Nanobody design review: cysteine dioxygenase

An arginine marks this site on cysteine dioxygenase from Pseudomonadota, projecting from a strand next to the leucines of a helix. All structures here are predicted, and the binding outcomes are computed from their interfaces rather than measured.

Target sequence: MSRLTNLADRLLRWLLPRVAGKRKPDLTIGPLADPYLCRWYVLPRNRLFNVYLHQFWRSDDDRALHDHPWWSLSWCLRGTMVEHTIAPGGIHRRQRVRAGDVRLRTARAAHRLEVEHGAAPVYTLFITGPRLRAWGFHCPAAGWVPWQRFVAGTDDASRGLIGPGCGDEPVPDDPSNDWRKFSRKLTPWKERDHA

Starting nanobody: QVQLQESGGGLVQAGGSLRLSCAASGRTDALVTMGWFRQAPGKEREFVAAVLRPGGSTYYADSVKGRFTISRDNAKNTVFLQMNSLKPEDTAVYYCAGGFFAEYPEEEKEYDYWGKGTQVTVSS

Backbone model:
Amino acid sequence: MSRLTNLADRLLRWLLPRVAGKRKPDLTIGPLADPYLCRWYVLPRNRLFNVYLHQFWRSDDDRALHDHPWWSLSWCLRGTMVEHTIAPGGIHRRQRVRAGDVRLRTARAAHRLEVEHGAAPVYTLFITGPRLRAWGFHCPAAGWVPWQRFVAGTDDASRGLIGPGCGDEPVPDDPSNDWRKFSRKLTPWKERDHA
Amino acid sequence: QVQLQESGGGLVQAGGSLRLSCAASGRTDALVTMGWFRQAPGKEREFVAAVLRPGGSTYYADSVKGRFTISRDNAKNTVFLQMNSLKPEDTAVYYCAGGFFAEYPEEEKEYDYWGKGTQVTVSS
């Protein structure tokens, strides 16, 4: 075990009862009975930086990568995910993210997280900088789409569901976008999307 | 605060049945795994059964497979252990436990919340 992996486990075991065990998530994305992501503010929210405990139950949407309104540091505390990115030259990258792993991302860095069937929940500590831009999804043909136009609605439950999505764009043939056959075994997420 | 309270223990003849209940209160929707452990006099506490929130997967110790059934009523935040075909060897204090992890439901260290236990005594 790496030192970061050991520290992650100790931090998580200390943190969970004191945060998740005492209060509701500050943000739940997806239906309350079947969430995609639960978030707790580890510190009171502020304009400089924020520290969140994330509990991931499902993969990100399989149609598009998304970016963020801030730079972020993600520390995987427990569990395993696959991060999908597009490297220079248009190259699709898949990286396994395991307990102990740290990822630093600029606000514009687009990615999609995949949670394998039976691997949920995955826990991360997520640190953000100040909100400096709008965020959204990178559609293959339409380009960048603000998140409000992609999701089923702006309320917390609807934000985890696809609405208009990328519009009429076909699902890419890229194998990285075939994760649905894998995700279909894990959750009925796609059957709930209203794209 | 999550709190767990067992009920349903008692004295039963061999071959009989009991149903244990574990009522969870507080932030119970944060619990990923709920399970049952037992401790017989002079022995270490051992895993009995667990149920996971995602998909409702269940796990059983070999000694109870086919005789015990664990279930979870998420609406009532209650976990049940139906114990059939009871044997004198099942005599123990039964503990309800709850945790935030799904990976190793048989490991005591994976559980953060514990009930006080309920006595089950199986007479020959």

Numbering is sequential along each chain and follows no antibody scheme. That arginine, the target's Arg78, meets Phe101, Glu103 and Glu110 of the binder's CDR3. The binder's Phe100 lies along the helix, its CDR1 reaches the loop that follows, and its CDR2 rests on target Trp57. This nanobody is the first working design.

1. Binding with glutamate 103 to lysine and glutamate 110 to arginine, both in CDR3, is predicted to worsen sharply. Both glutamates form salt bridges with target Arg78, and Glu110 also pairs with target Arg13. The mutant has no reliable pose, probably because positive side chains now face a positive patch.

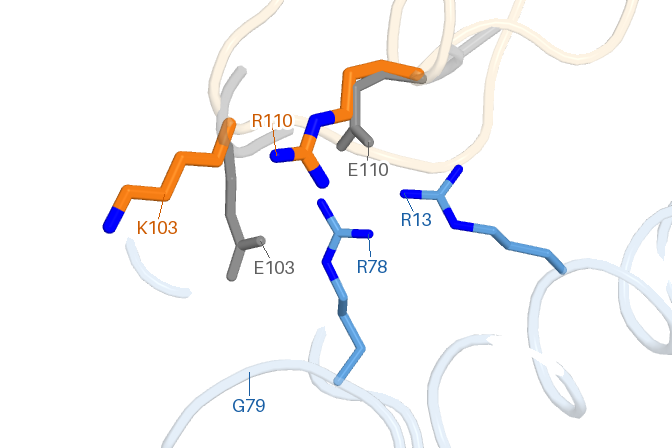
Glutamate 103 to lysine and glutamate 110 to arginine, overlaid on the earlier pose near target Arg13 and Arg78, with old side chains gray, new ones orange and target residues blue. Throughout, dashed lines are the polar contacts of just the one model drawn; the text counts only contacts that most of the models share.

2. Changing phenylalanine 101 to tyrosine and aspartate 112 to asparagine in CDR3 is predicted to reduce affinity greatly relative to the working design. Phe101 nestles among target Leu12, Arg13, Leu16, Arg78 and Tyr123. Tyrosine loses Arg13 and Tyr123, while residue 112 slips to a glancing contact with target Pro17. The pocket may dislike a hydroxyl, but either change could be responsible.

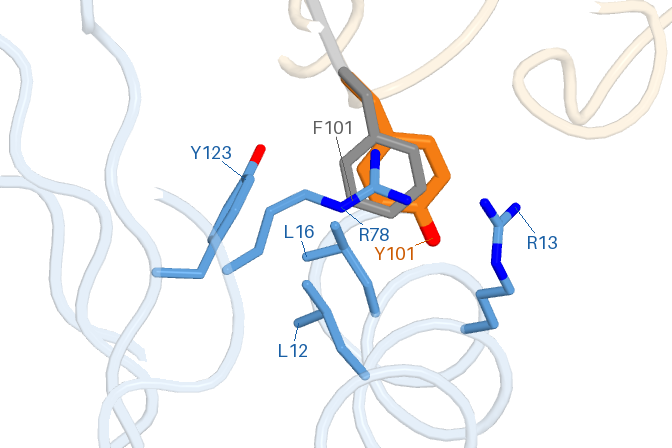
Phenylalanine 101 to tyrosine, among target Leu12, Arg13, Leu16, Arg78 and Tyr123.

3. With phenylalanine 101 to isoleucine and glutamate 103 to leucine, modelled binding suffers badly. The mutant cannot be placed with confidence. It gives up both the ring and a negative charge beside target Arg78, which aliphatic side chains presumably cannot replace.

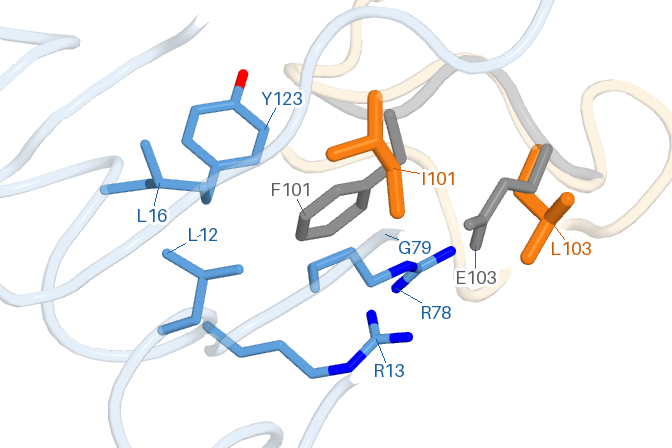
Phenylalanine 101 to isoleucine and glutamate 103 to leucine, overlaid on the earlier pose near target Leu16 and Arg78.

4. If arginine 53 to methionine in CDR2 and phenylalanine 101 to tryptophan are applied, binding is expected to fall steeply. Arg53 lies against target Trp57 in the working design, but the mutant's contacts are uncertain. Tryptophan may be too bulky for the pocket, though the two changes cannot be separated.

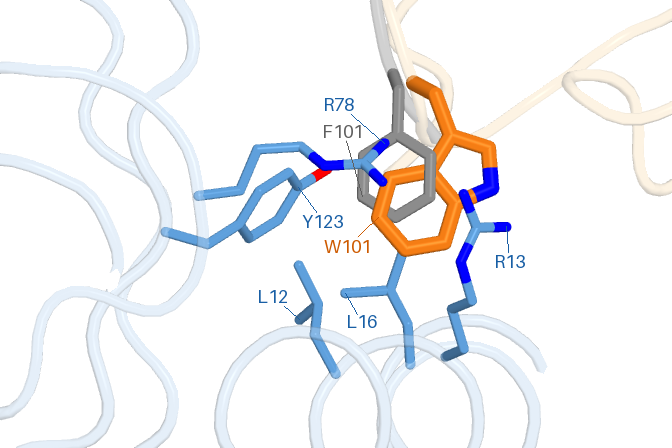
Phenylalanine 101 to tryptophan, with target Leu12, Leu16, Arg78 and Tyr123.

5. Phenylalanine 100 to isoleucine with phenylalanine 101 to alanine: a much worse predicted binder. Phe100 covers target Leu16, Pro17, Ala20 and Gly21, and its backbone hydrogen-bonds to target Tyr123. No dependable pose emerges, plausibly because removing both rings strips away much of the hydrophobic contact.

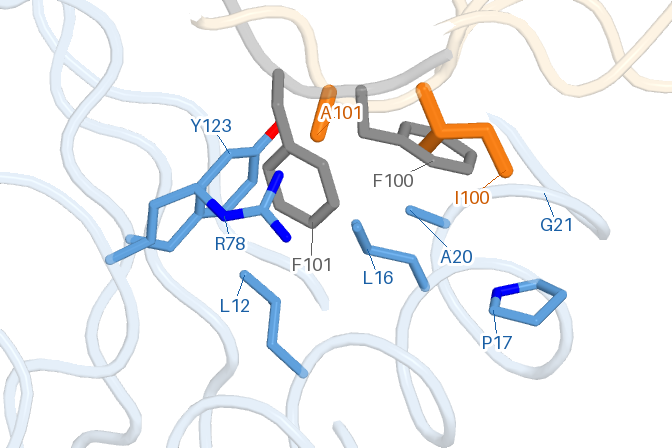
Phenylalanine 100 to isoleucine and phenylalanine 101 to alanine, with target Leu16, Pro17 and Tyr123.

6. One would expect the mutant with phenylalanine 101 to proline and tyrosine 104 to glutamate to bind far more weakly than the working design. Its placement is unresolved. Proline removes the pocket-filling ring and may distort CDR3, while the replaced Tyr104 only grazes target Arg78.

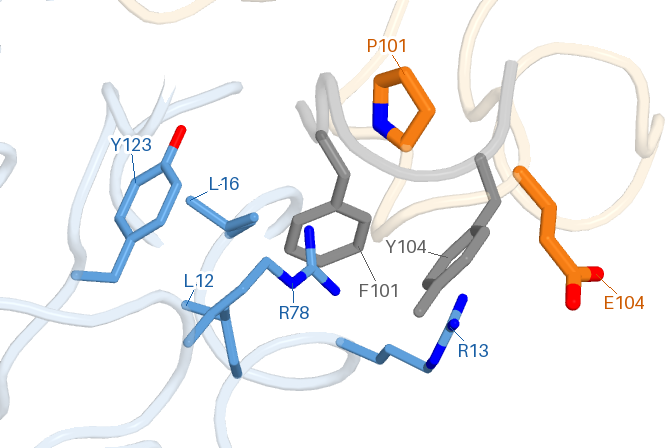
Phenylalanine 101 to proline and tyrosine 104 to glutamate, with target Leu12, Leu16 and Arg78.

7. Binding with tyrosine 104 to isoleucine alone is predicted to worsen greatly, and no trustworthy pose remains. The tyrosine's faint contact with target Arg78 does not explain this. It may instead support the shape of CDR3.

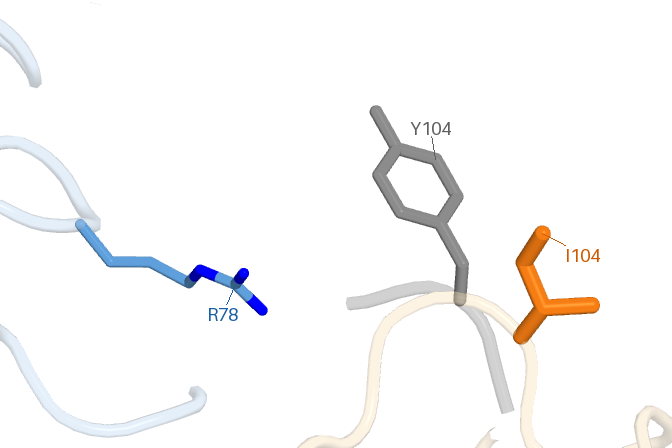
Tyrosine 104 to isoleucine, beside target Arg78.

8. Proline 54 to arginine in CDR2 is predicted to enhance affinity over the working design. Proline touches only target Trp57. Arginine keeps that contact and adds a salt bridge to target Asp34, which appears to outweigh the like charge of nearby target Arg58. The binder's Ala102 and Glu103 also settle against target Ala120. This mutant becomes the working design.

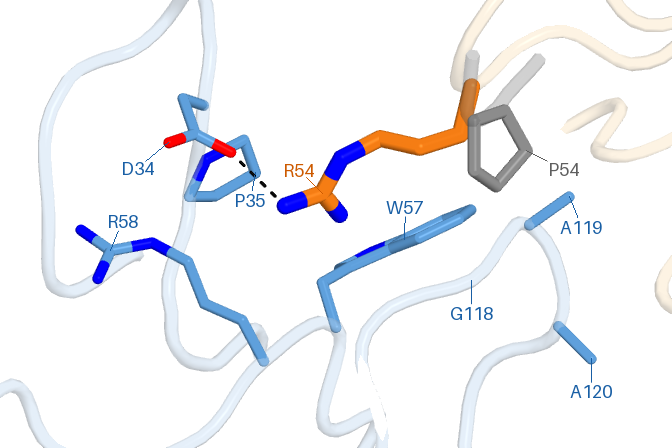
Proline 54 to arginine, with target Asp34, Trp57, Arg58 and Ala120.

9. With phenylalanine 100 to tyrosine, computed binding suffers. Tyrosine gains a hydrogen bond to the backbone of target Gly21 but stops packing against Ala20 and Gly21. In CDR1, Ala30 picks up target Trp40 and Gln55, while Arg27 loses its hydrogen bonds to the target backbone at Ala20 and Arg23. The hydroxyl seems to cost more in fit than it returns.

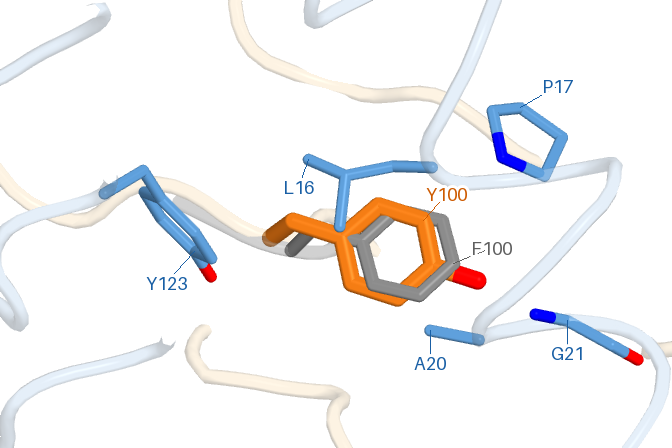
Phenylalanine 100 to tyrosine, with target Leu16, Pro17, Ala20 and Gly21.

10. If phenylalanine 100 to methionine and phenylalanine 101 to tyrosine are applied, predicted binding drops heavily. No pose is convincing. A flexible chain on the target helix and a hydroxyl near its leucines may both fit less well than plain rings.

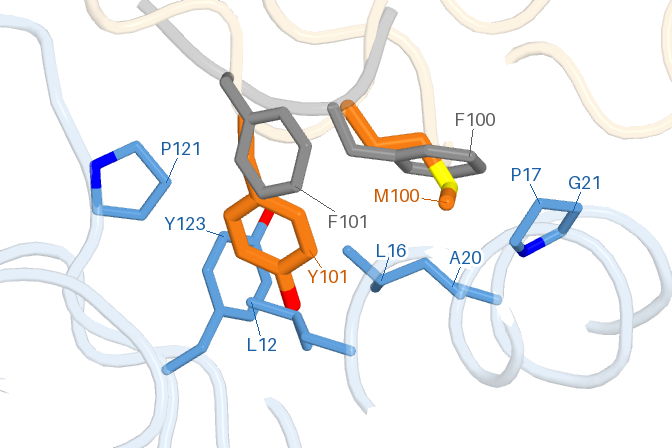
Phenylalanine 100 to methionine and phenylalanine 101 to tyrosine, overlaid on the earlier pose near target Leu12, Leu16 and Tyr123.

11. Proline 105 to leucine with aspartate 112 to phenylalanine, both in CDR3: a better predicted binder. Asp112 only brushes target Arg13 and Pro17, whereas phenylalanine packs against both, as suits a flat ring beside an arginine and a proline. Residue 105 has no lasting target contact before or after, so Phe112 is the likelier cause, though it is not tested alone. The binder's contacts with target Ala120 lapse, as does the salt bridge from Glu103 to target Arg78. Both changes join the working design.

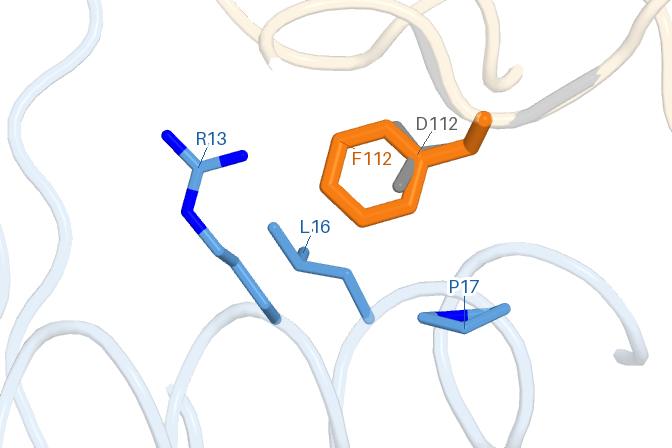
Aspartate 112 to phenylalanine, with target Arg13, Leu16 and Pro17.

12. One would expect tyrosine 104 to tryptophan with tyrosine 113 to methionine, in CDR3, to bind much more weakly. Residue 104 still only skims target Arg78, while residue 113 goes from light contact with target Pro17 and Gly21 to packing against Gly21. The binder's Arg27 loses its hold on target Ala20, Gly21 and Lys22, which new contacts from binder Gln1 and Ala30 apparently fail to offset.

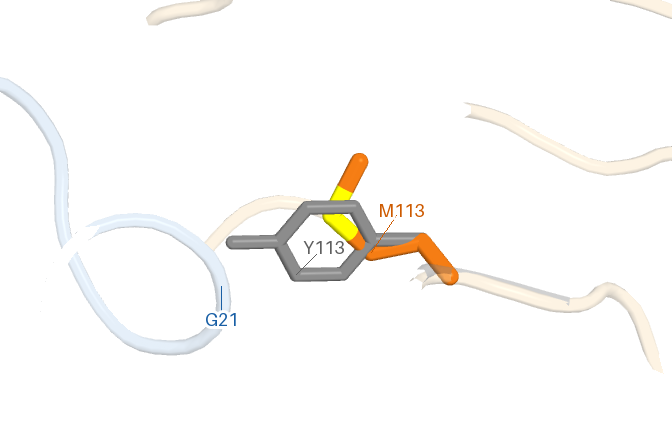
Tyrosine 113 to methionine near target Gly21, with the old binder overlaid on the new pose.

13. Binding with arginine 27 to tryptophan in CDR1 is predicted to hold about level. Tryptophan loses target Gly21 but keeps the hydrogen bonds to the backbone of Ala20 and Arg23 and the packing along Lys22 to Lys24. This suggests that the position needs no positive charge. The working design keeps Arg27.

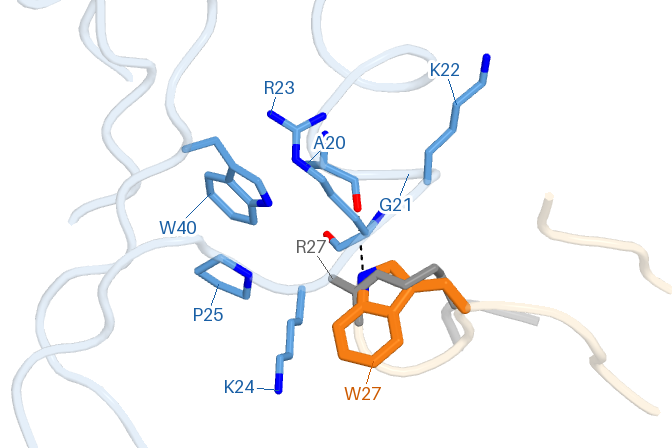
Arginine 27 to tryptophan, with target Ala20 through Pro25 and Trp40.

14. If glutamate 110 to arginine is applied alone, binding is expected to go down sharply. Salt bridges with target Arg13 and Arg78 give way to a positive charge near both, making repulsion the likely cause. The binder's Arg27 also loses its hydrogen bond to target Ala20.

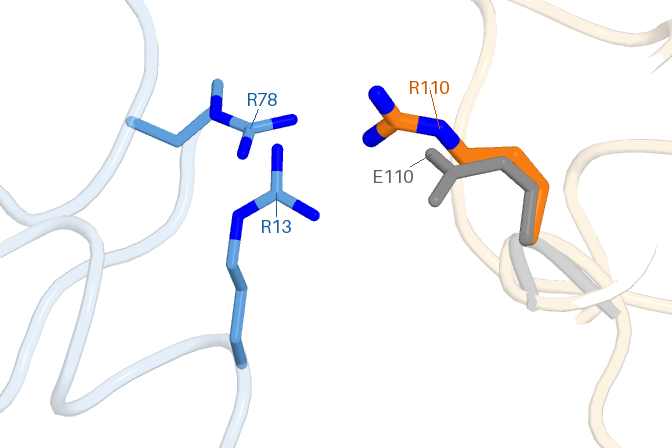
Glutamate 110 to arginine near target Arg13 and Arg78, with the old binder overlaid on the new pose.

15. Tyrosine 113 to asparagine: a far worse binder in the prediction. The tyrosine's marginal contact with target Pro17 and Gly21 disappears. Binder Phe100 also leaves target Pro17, and binder Arg27 loses its bond to target Ala20, so Tyr113 may brace the residues that grip the helix.

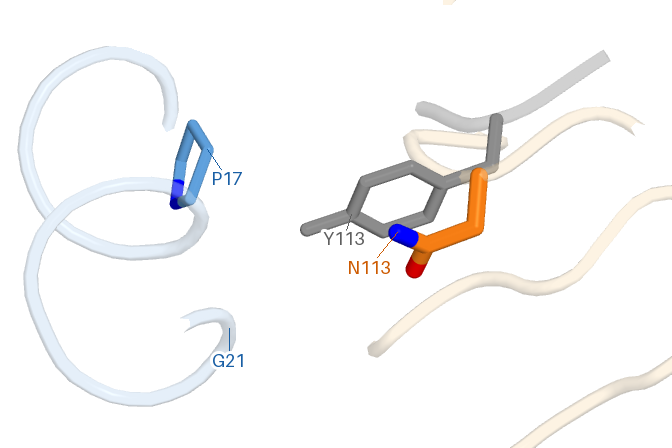
Tyrosine 113 to asparagine, with target Pro17 and Gly21.

16. One would expect the mutant with arginine 54 to proline and phenylalanine 112 to aspartate to bind far more weakly than the working design. Residue 54 keeps target Trp57 but loses the Asp34 salt bridge and a hydrogen bond to the Pro35 backbone, while residue 112 loses target Arg13. Leu105 is still present, so it does not sustain the predicted gains by itself.

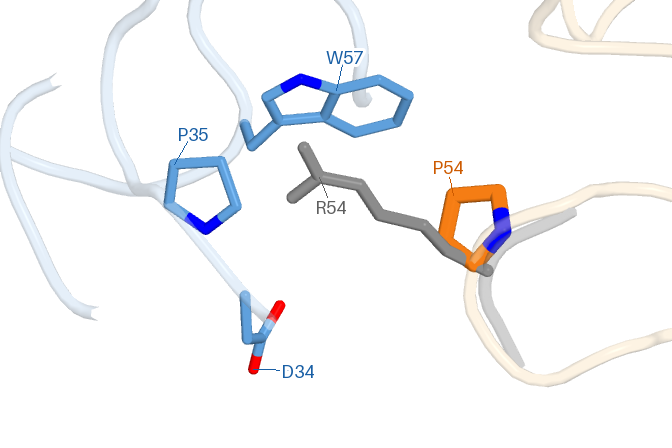
Arginine 54 to proline, with target Asp34, Pro35 and Trp57.

17. Binding with arginine 54 to histidine and phenylalanine 112 to leucine is predicted to worsen. Histidine retains only target Trp57, and leucine only target Pro17. Binder Tyr113 gains contact with Pro17 as Phe100 loses it. Both replacements probably lack reach, and histidine is also mostly uncharged.

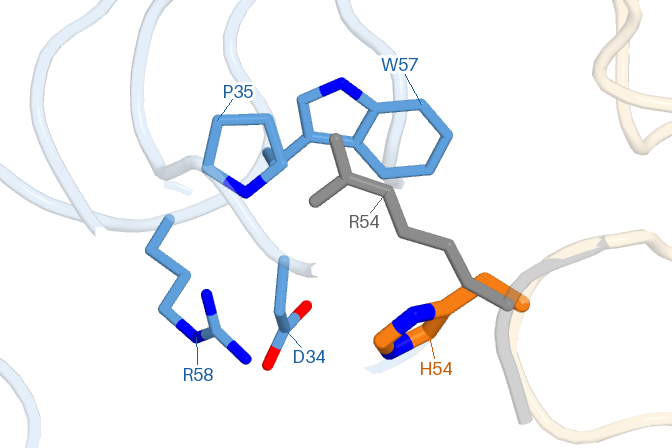
Arginine 54 to histidine, with target Asp34, Pro35, Trp57 and Arg58.

18. Valine 32 to histidine in CDR1, with tyrosine 104 to methionine, is predicted to reduce affinity. Histidine sits against target Trp57 and Pro121 as valine does, and methionine loses only a faint contact with target Arg78. The contacts leave the decline largely unexplained.

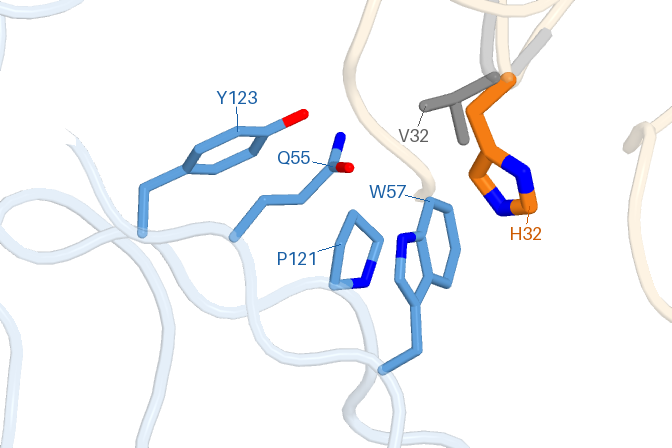
Valine 32 to histidine, with target Gln55, Trp57, Pro121 and Tyr123.

The best design overall is mutant 11, carrying proline 54 to arginine, proline 105 to leucine and aspartate 112 to phenylalanine. Its interface is modelled with confidence, and it is predicted to bind far better than the starting nanobody.

Final sequence: QVQLQESGGGLVQAGGSLRLSCAASGRTDALVTMGWFRQAPGKEREFVAAVLRRGGSTYYADSVKGRFTISRDNAKNTVFLQMNSLKPEDTAVYYCAGGFFAEYLEEEKEYFYWGKGTQVTVSS

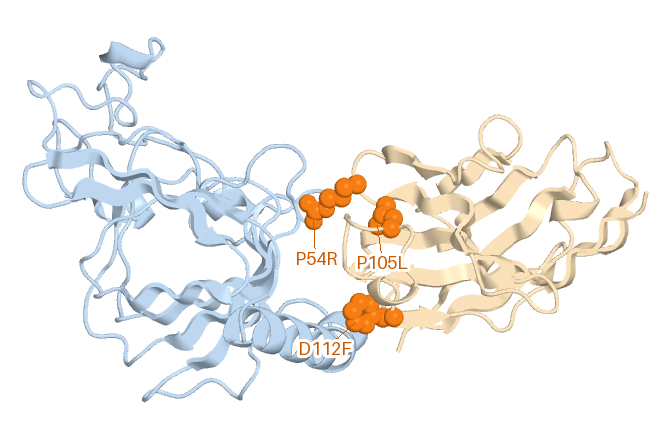
The whole final complex, with the target pale blue, the binder pale orange and side chains that differ from the start as orange spheres.

The predictions favor a binder that sets aromatic rings against the target helix and matches the charges around it. In CDR3, that means phenylalanine at 100 and 101, probably another at 112, and glutamate at 110 facing target Arg13 and Arg78. In CDR2, they favor a long, positive side chain at 54 that reaches past target Trp57 to Asp34. In CDR1, arginine and tryptophan serve about equally at 27, and valine remains the safer choice at 32.

They argue against positive charge at binder position 110, a hydroxyl at 100, and replacing Tyr104 or Tyr113, both of which seem to matter despite scarcely touching the target. Every mutant that replaces Phe101 is also predicted to bind much more weakly, although each carries a second change.